The target is a STAS/SEC14 domain-containing protein from Flavobacteriaceae.

Target sequence: MSFTSKTIDLGFIVMELTEHCVTATVKEGVLIELEHIAALHEVFAEYYSERSFGYIDNRINQYAINLNPELYNTRYAKMVGIAIVCYTYNCIKNANFEKTFYNWPFGVFKDLDEAKSWIEKLIAEEK

Starting binder: DEELFRVLNLMLQYVARFESLSEEEKEEFREVLKELKEEFKEYVARHISPYNPGIQEYIDFLEELLN

The two are predicted to dock like this:
């Protein structure tokens, strides 16, 4: 019937899970590697195996991702898109650059509510 | 391509940390970032076939940041 909101802290990241959004905040100073991505996918499999969702990267803190083709080509089946929420000019520029390597819906926003609205639109369009 | 991703990762990390630095630290970072930018431009010229306006926008941004 309805999805109960939940907060999960994996040490390197805090995630708020809602019906159609995972809103994630990576902790200060983290370097994201493939093992961290695998841990996220385990959470997605537990809570979103039978429902579509969007992933929101709420970039409040300074962290880095170790870019490689596997990161940008590895897609979780139920994930309809990735939204990056930025609070600085440099974050926006970095996120738009990251977007050039991504082959599916990737949005850059300055506001968490805009990102959530965009995710809901993607969900509605998927049907 | 390991060389490309090494340069990309370093550029992104330096840009992300730039805003939190003191003015003295920013000057040192500008020198490092300047070298990374030139290395990236050479890599793009040799190895990335299709025109990509997002890449050029980021290069322009780096030049603005290093101003």
């Amino acid at each position: 019937m309805s999805f109960t909101s939940k907060t999960i802290d994996l040490g390197f990241i805090v995630m708020e899970l809602t019906e159609h959004c995972v809103t994630a905040t990576v902790k200060e100073g983290v370097l994201i590697e493939l093992e961290h991505i695998a841990a996220l996918h385990e959470v997605f499999a537990e809570y979103y195996s039978e429902r579509s969702f969007g992933y929101i990267d709420n970039r409040i803190n300074q962290y880095a991702i170790n870019l490689n083709p596997e990161l940008y080509n590895t897609r979780y089946a139920k994930m309809v898109g990735i939204a990056i929420v930025c609070y600085t000019y440099n974050c926006i520029k970095n996120a738009n650059f990251e977007k050039t390597f991504y082959n599916w819906p990737f949005g850059v926003f300055k506001d968490l509510d805009e990102a959530k609205s965009w995710i809901e639109k993607l969900i509605a369009e998927e049907k | 391509d390991e060389e490309l991703f090494r340069v990309l990762n370093l550029m992104l990390q330096y840009v992300a940390r730039f805003e939190s630095l003191s003015e003295e630290e920013k000057e040192e970072f500008r020198e490092v970032l300047k070298e990374l930018k030139e290395e990236f431009k050479e890599y793009v010229a040799r190895h990335i076939s299709p025109y990509n306006p997002g890449i050029q926008e980021y290069i322009d941004f780096l030049e603005e940041l290093l101003n």

Every structure and outcome here comes from computational prediction, with nothing measured in an assay.

## Trial 1

The edit is L to I at position 8, in the binder's first helix, where leucine lies against target F97 and F101. The variant is a far better predicted binder and becomes the template. Isoleucine meets the same rings, while binder L12 gains contact with target E98. Leucine's shape may fit awkwardly here, though the contacts hardly explain so large an effect.

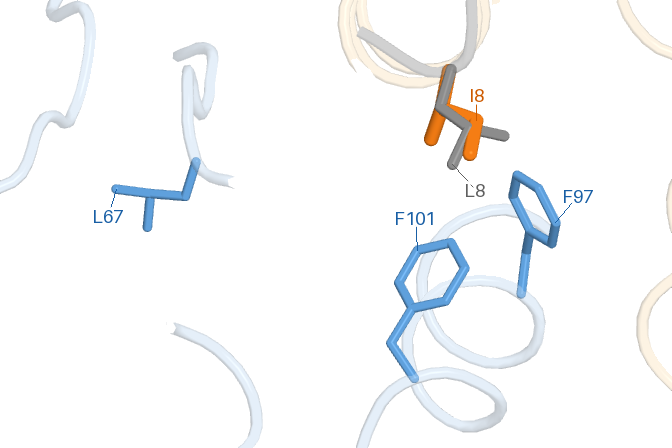
L to I at position 8, with the old side chain gray, the new one orange, and target L67, F97 and F101 blue. Only one of the repeated predictions is pictured each time, with dashes for its possible hydrogen bonds; the text follows the consensus of the predictions, so the two can differ.

## Trial 2

The edits are I to L at position 8, H to M at 47 and N to S at 67. Of the old residues, only I8 touches the target, at F97 and F101. Predicted binding is weaker, so the template stays. Leucine reaches both rings, but binder M11 loses target F97 and binder L12 loses target E98. Given trial 1, the returning leucine is the likely cause.

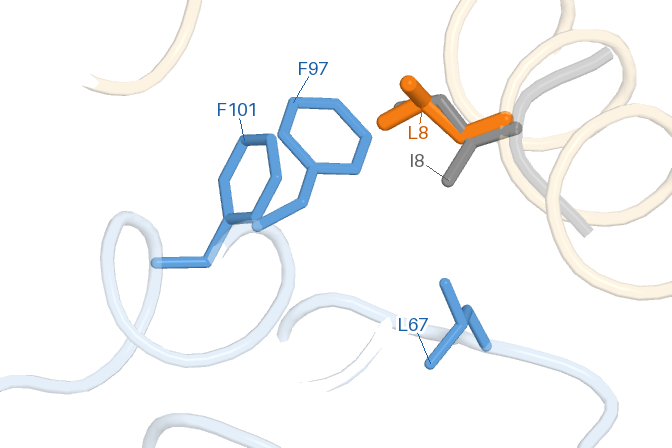
I to L at position 8, beside target L67, F97 and F101.

## Trial 3

This trial combines Q to R at position 13, H to N at 47 and N to D at 52. Q13 rests against target A64, and the others have no lasting target contact. The prediction is essentially unchanged, and none is kept. Arginine still meets A64 and the other two remain off the interface, which probably explains the tie.

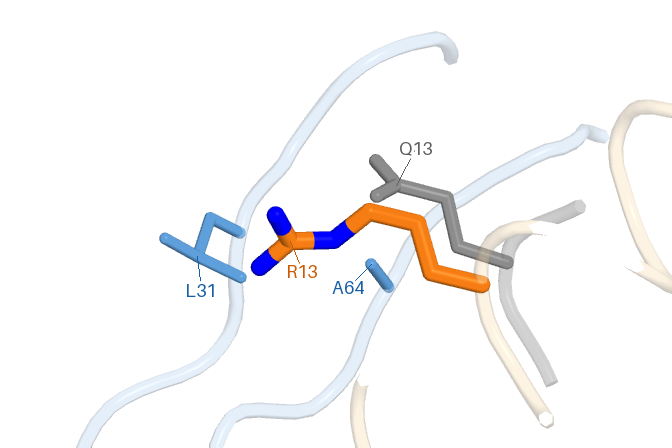
Q to R at position 13, near target L31 and A64.

## Trial 4

The edit is Y to L at position 58, in the third helix. Tyrosine lies across target K93, N94 and F97 and hydrogen-bonds to N94. The variant comes out far behind in the prediction and is dropped. It cannot be placed reliably on the target, so its contacts are unknown. Losing both the broad ring and its hydroxyl plausibly removes an anchor.

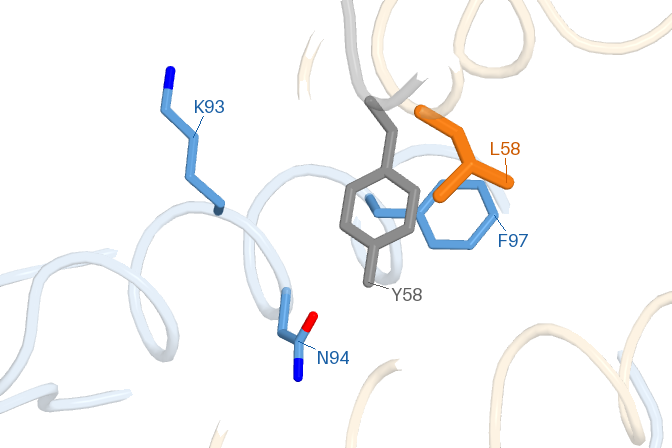
Y to L at position 58, with the variant overlaid on the template's pose beside target K93, N94 and F97.

## Trial 5

L to F at position 12 replaces a first-helix residue that touches target N94, F97 and E98 and hydrogen-bonds to N94 through its backbone. The predicted effect is strongly negative, and leucine stays. Phenylalanine reaches target I65 and L67 but gives up F97 and the hydrogen bond. The ring may be too bulky to let the helix sit as before.

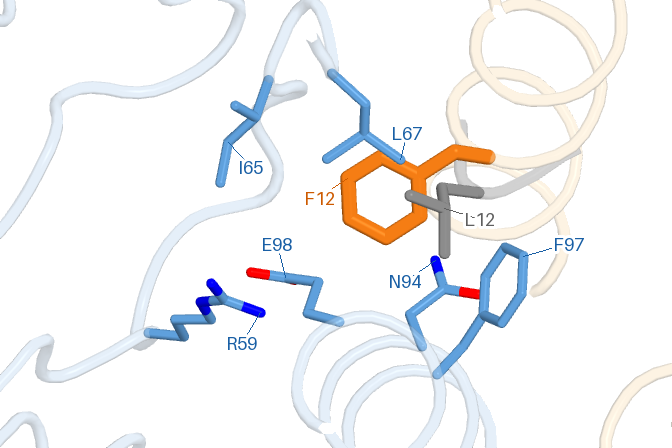
L to F at position 12, among target R59, I65, L67, N94, F97 and E98.

## Trial 6

The edit is K to R at position 34, a second-helix site with no persistent target contact. This variant is expected to be a stronger binder, and R34 enters the template. Arginine keeps the positive charge and also stays off the interface, so the contacts do not explain the gain.

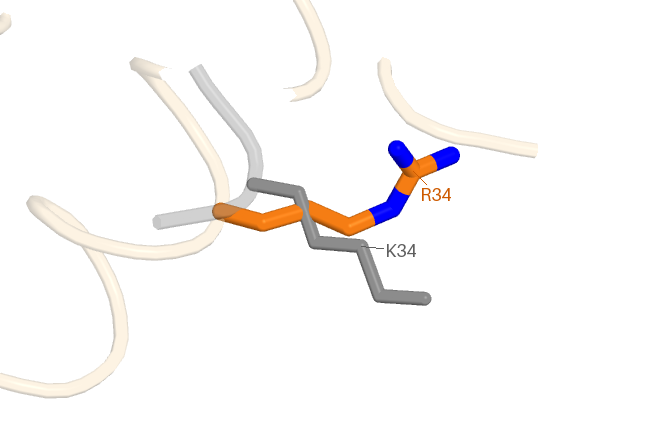
K to R at position 34, with no target residue near enough to draw.

## Trial 7

The edits are A to E at position 16, E to D at 19 and S to D at 20. A16 and S20 graze target Q62, while E19 hydrogen-bonds to target T88 and the backbone of N90. The variant comes out level in the prediction and is set aside. E16 and D20 both bond to Q62, whereas the shorter D19 scarcely reaches N90. Gains and losses may cancel, or these polar contacts may count for little.

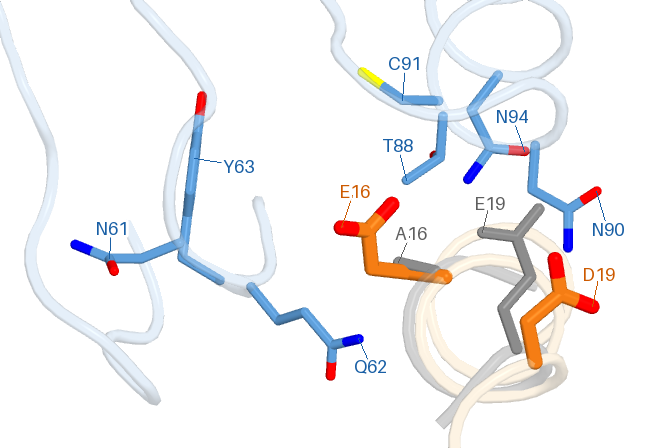
A to E at position 16 and E to D at 19, near target residues including Q62, T88, N90 and N94.

## Trial 8

F to M at position 5 replaces a ring, early in the first helix, that leans on target P69 and Y72. Predicted binding is about the same, so the template keeps F5. Methionine touches target L67 instead, as binder L12 now does too. One hydrophobic contact seems to stand in for another.

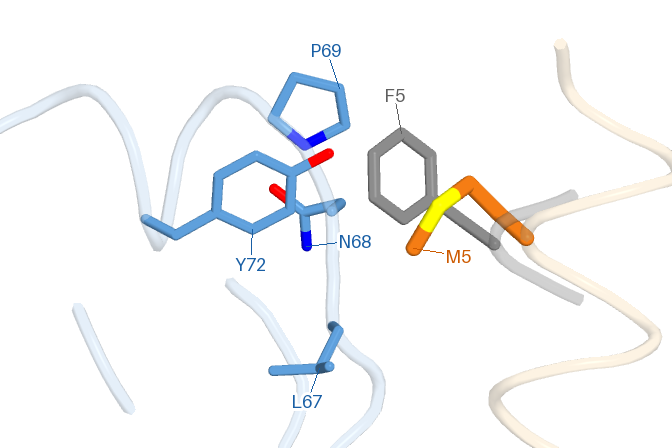
F to M at position 5, beside target L67, N68, P69 and Y72.

## Trial 9

This trial makes N to Y at position 9, A to H at 16 and E to S at 19. N9 hydrogen-bonds to target N66 and the L67 backbone, A16 skims target Q62 and N94, and E19 bonds to target T88 and N90. The result is a much poorer predicted binder and is discarded. Y9 spreads over target L31, I65, N66 and L67 without the hydrogen bonds, H16 meets Q62, and S19 only brushes N90. Losing asparagine's polar fit to the loop is a plausible cause, though no edit is isolated.

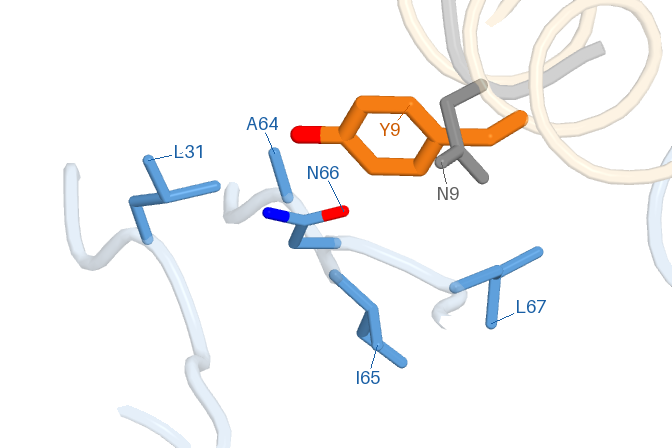
N to Y at position 9, among target L31, A64, I65, N66 and L67.

## Trial 10

The edits are M to A at position 11, Q to E at 13 and E to D at 19. M11 touches target F97, Q13 meets target A64, and E19 bonds to target T88 and N90. The predicted effect is neutral, and the template stands. E13 keeps A64, while A11 and D19 lose touch with the target. Those contacts may be dispensable, or offset as binder I55 meets F97 and binder N52 bonds to target T100.

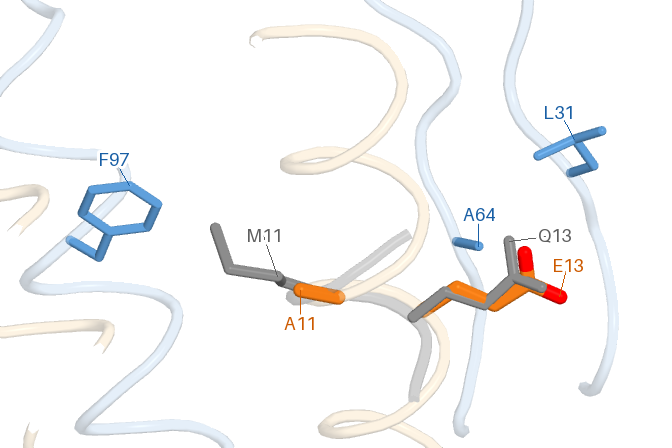
Q to E at position 13 and M to A at 11, with target L31, A64 and F97.

## Trial 11

Here the edits are F to V at position 5, N to V at 9 and F to Y at 61. F5 touches target P69 and Y72, N9 bonds to target N66 and L67, and F61, in the third helix, covers target Y89, N90 and K93. Predicted binding is far weaker, and nothing carries forward. V5 meets target N68 and P69, Y61 adds a hydrogen bond to N90, and V9 touches N66 without bonding. Valine's side chain cannot form hydrogen bonds, making position 9 a suspect, but the other edits may contribute.

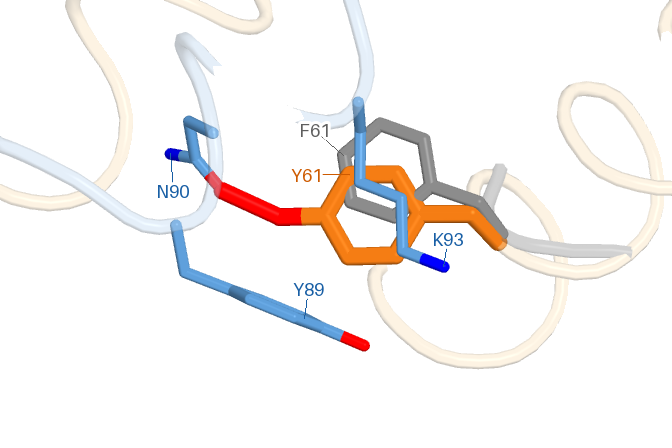
F to Y at position 61, against target Y89, N90 and K93.

## Trial 12

The edits are F to M at position 5, E to D at 19 and F to A at 29. F5 lies against target P69 and Y72, E19 bonds to target T88 and N90, and F29, in the second helix, is off the interface. The variant comes out ahead in the prediction, and all three edits join the template. M5 and binder L12 meet target L67, binder Q13 bonds to target N66, and D19 only grazes N90. A29 has no lasting target contact. M5 alone is neutral in trial 8, so the gain may depend on the other edits or on the combination.

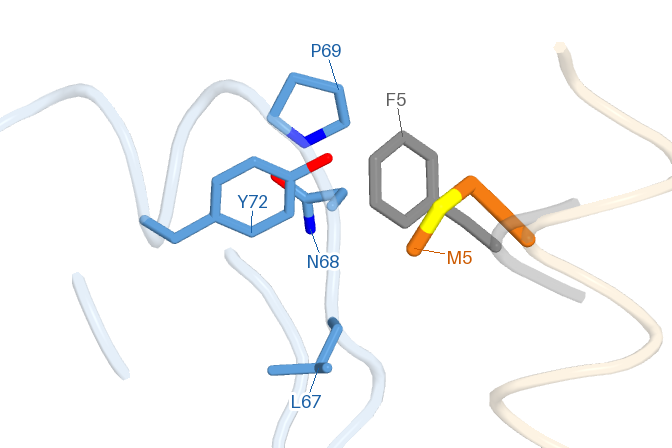
F to M at position 5, with target L67, N68, P69 and Y72.

## Trial 13

P to E at position 53 changes a third-helix residue with no regular target partner. Predicted binding hardly moves, and proline stays. Glutamate finds no partner either, which probably explains why such different chemistry is tolerated.

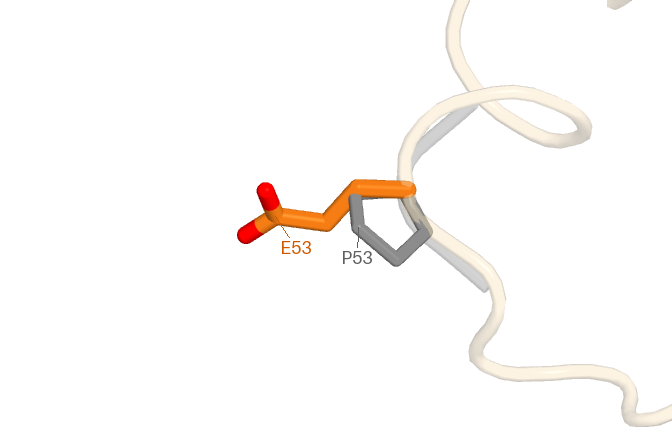
P to E at position 53, with no target residue close enough to show.

## Trial 14

The edit is N to D at position 9, where asparagine touches target N66 and L67 and bonds to the L67 backbone. The variant is expected to be a far weaker binder and is dropped. Aspartate retains those contacts, but binder L12 loses L67 and binder Q13 loses its bond to N66. Since the side chains are nearly the same size, the likely cost is placing a charge where a neutral amide meets the loop.

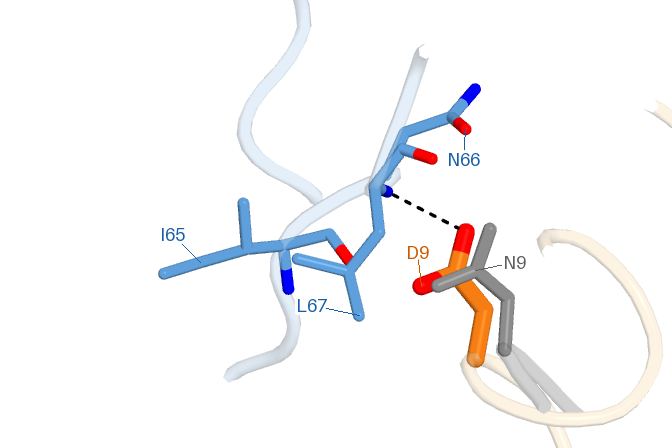
N to D at position 9, beside target I65, N66 and L67.

## Trial 15

Q to R at position 13 now comes alone. In this template, glutamine touches target L31 and A64 and hydrogen-bonds to N66. The prediction is a near tie, and Q13 remains. Arginine keeps only A64, suggesting that the other contacts are not essential.

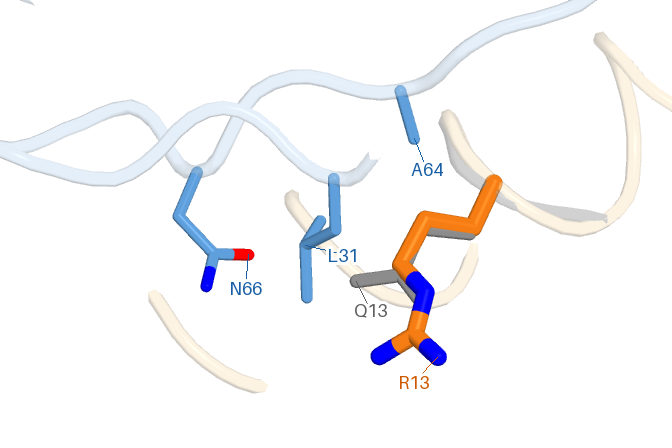
Q to R at position 13, near target L31, A64 and N66.

## Trial 16

The edit is L to W at position 12. Leucine sits among target L67, N94, F97 and E98, with its backbone bonded to N94. The predicted effect is large and negative, so the template holds. Tryptophan adds target A64 and I65 and hydrogen bonds to E98 and the N94 backbone, yet loses F97. As with phenylalanine, a poor fit for a large ring may outweigh the added contacts.

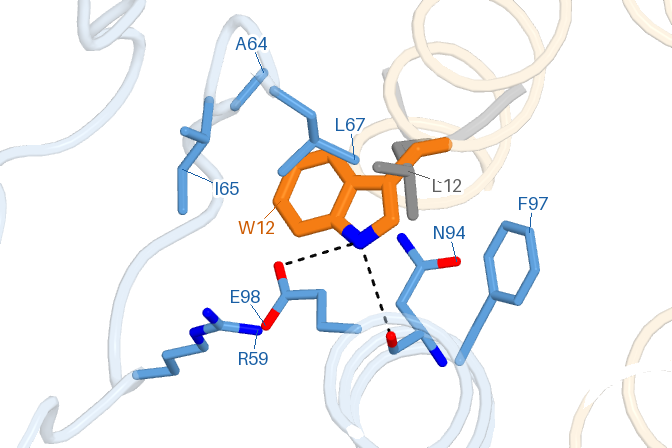
L to W at position 12, among target R59, A64, I65, L67, N94, F97 and E98.

## Trial 17

L to D at position 12 replaces the same leucine between target L67, N94, F97 and E98. This is a far poorer predicted binder and is not kept. Aspartate hydrogen-bonds to N94 but gives up the nonpolar contacts and sits close to the negatively charged E98. Repulsion and lost hydrophobic burial probably both contribute.

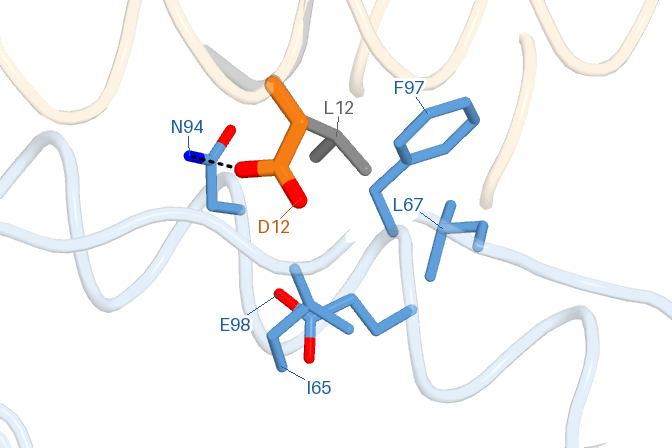
L to D at position 12, among target I65, L67, N94, F97 and E98.

## Trial 18

F to A at position 40 removes a second-helix ring that touches target F97. Predicted binding is much the same, and the template keeps F40. Alanine does not reach the target, and binder M11 and L12 also lose F97, while binder M5 gains target F101. The remaining contacts around these target rings may be enough.

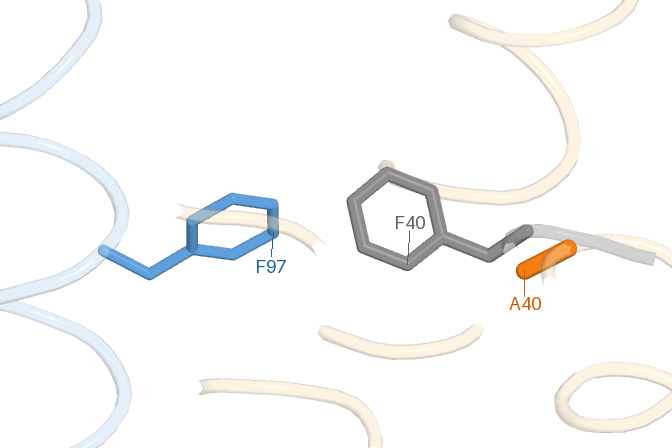
F to A at position 40, beside target F97.

## Trial 19

The edit is I to A at position 8, where isoleucine touches target F97 and F101. The variant comes out roughly even in the prediction, so I8 stays. Alanine keeps F97, and binder M5 picks up F101, perhaps compensating. The gain in trial 1 may therefore owe more to removing leucine than to any need for isoleucine.

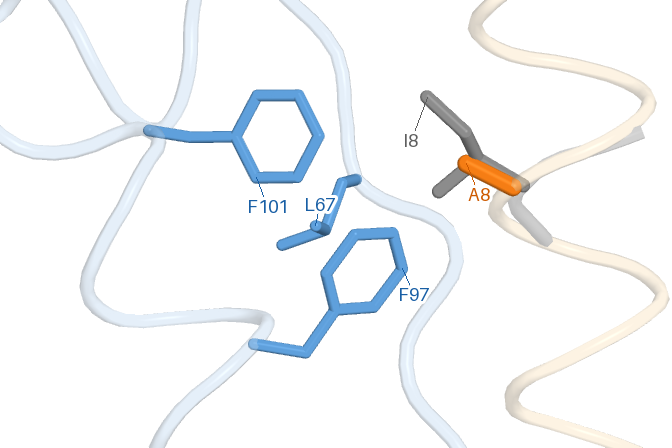
I to A at position 8, near target L67, F97 and F101.

## The resulting design

The best design is the template from trial 12, a far better predicted binder than the start. It carries F to M at position 5, L to I at 8, E to D at 19, F to A at 29 and K to R at 34.

Final binder: DEELMRVINLMLQYVARFDSLSEEEKEEAREVLRELKEEFKEYVARHISPYNPGIQEYIDFLEELLN

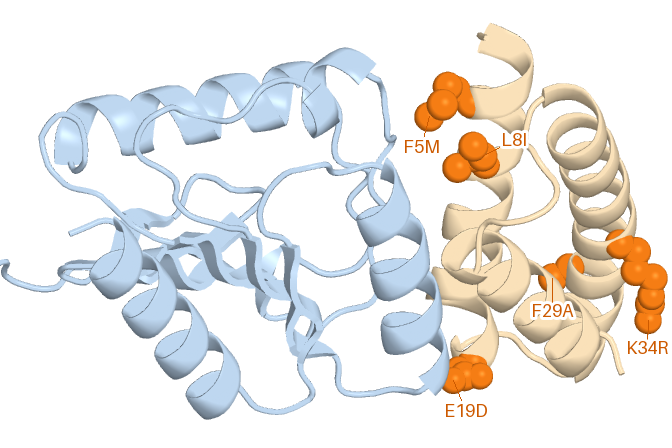
The whole final complex, with the target pale blue, the binder pale orange and the side chains that differ from the start as orange spheres.

The predictions favor an interface built on binder positions 9, 12 and 58. Position 9 does best with neutral asparagine against target N66 and L67: aspartate falls far behind, as do combinations containing tyrosine or valine. Position 12 favors leucine, a medium-sized aliphatic side chain, among target L67, N94, F97 and E98, and large rings or a negative charge are best avoided there. Position 58 favors tyrosine over leucine, with its ring across target K93, N94 and F97 and a hydrogen bond to N94.

Around this core, the predictions favor isoleucine over leucine at binder position 8, facing target F97 and F101, and tolerate alanine in the final template. Binder F61 covers target Y89, N90 and K93, but is never varied alone. Binder positions 5, 11, 13, 19 and 40 each accept at least one substitution with little predicted cost, and extra contacts alone do not ensure stronger predicted binding.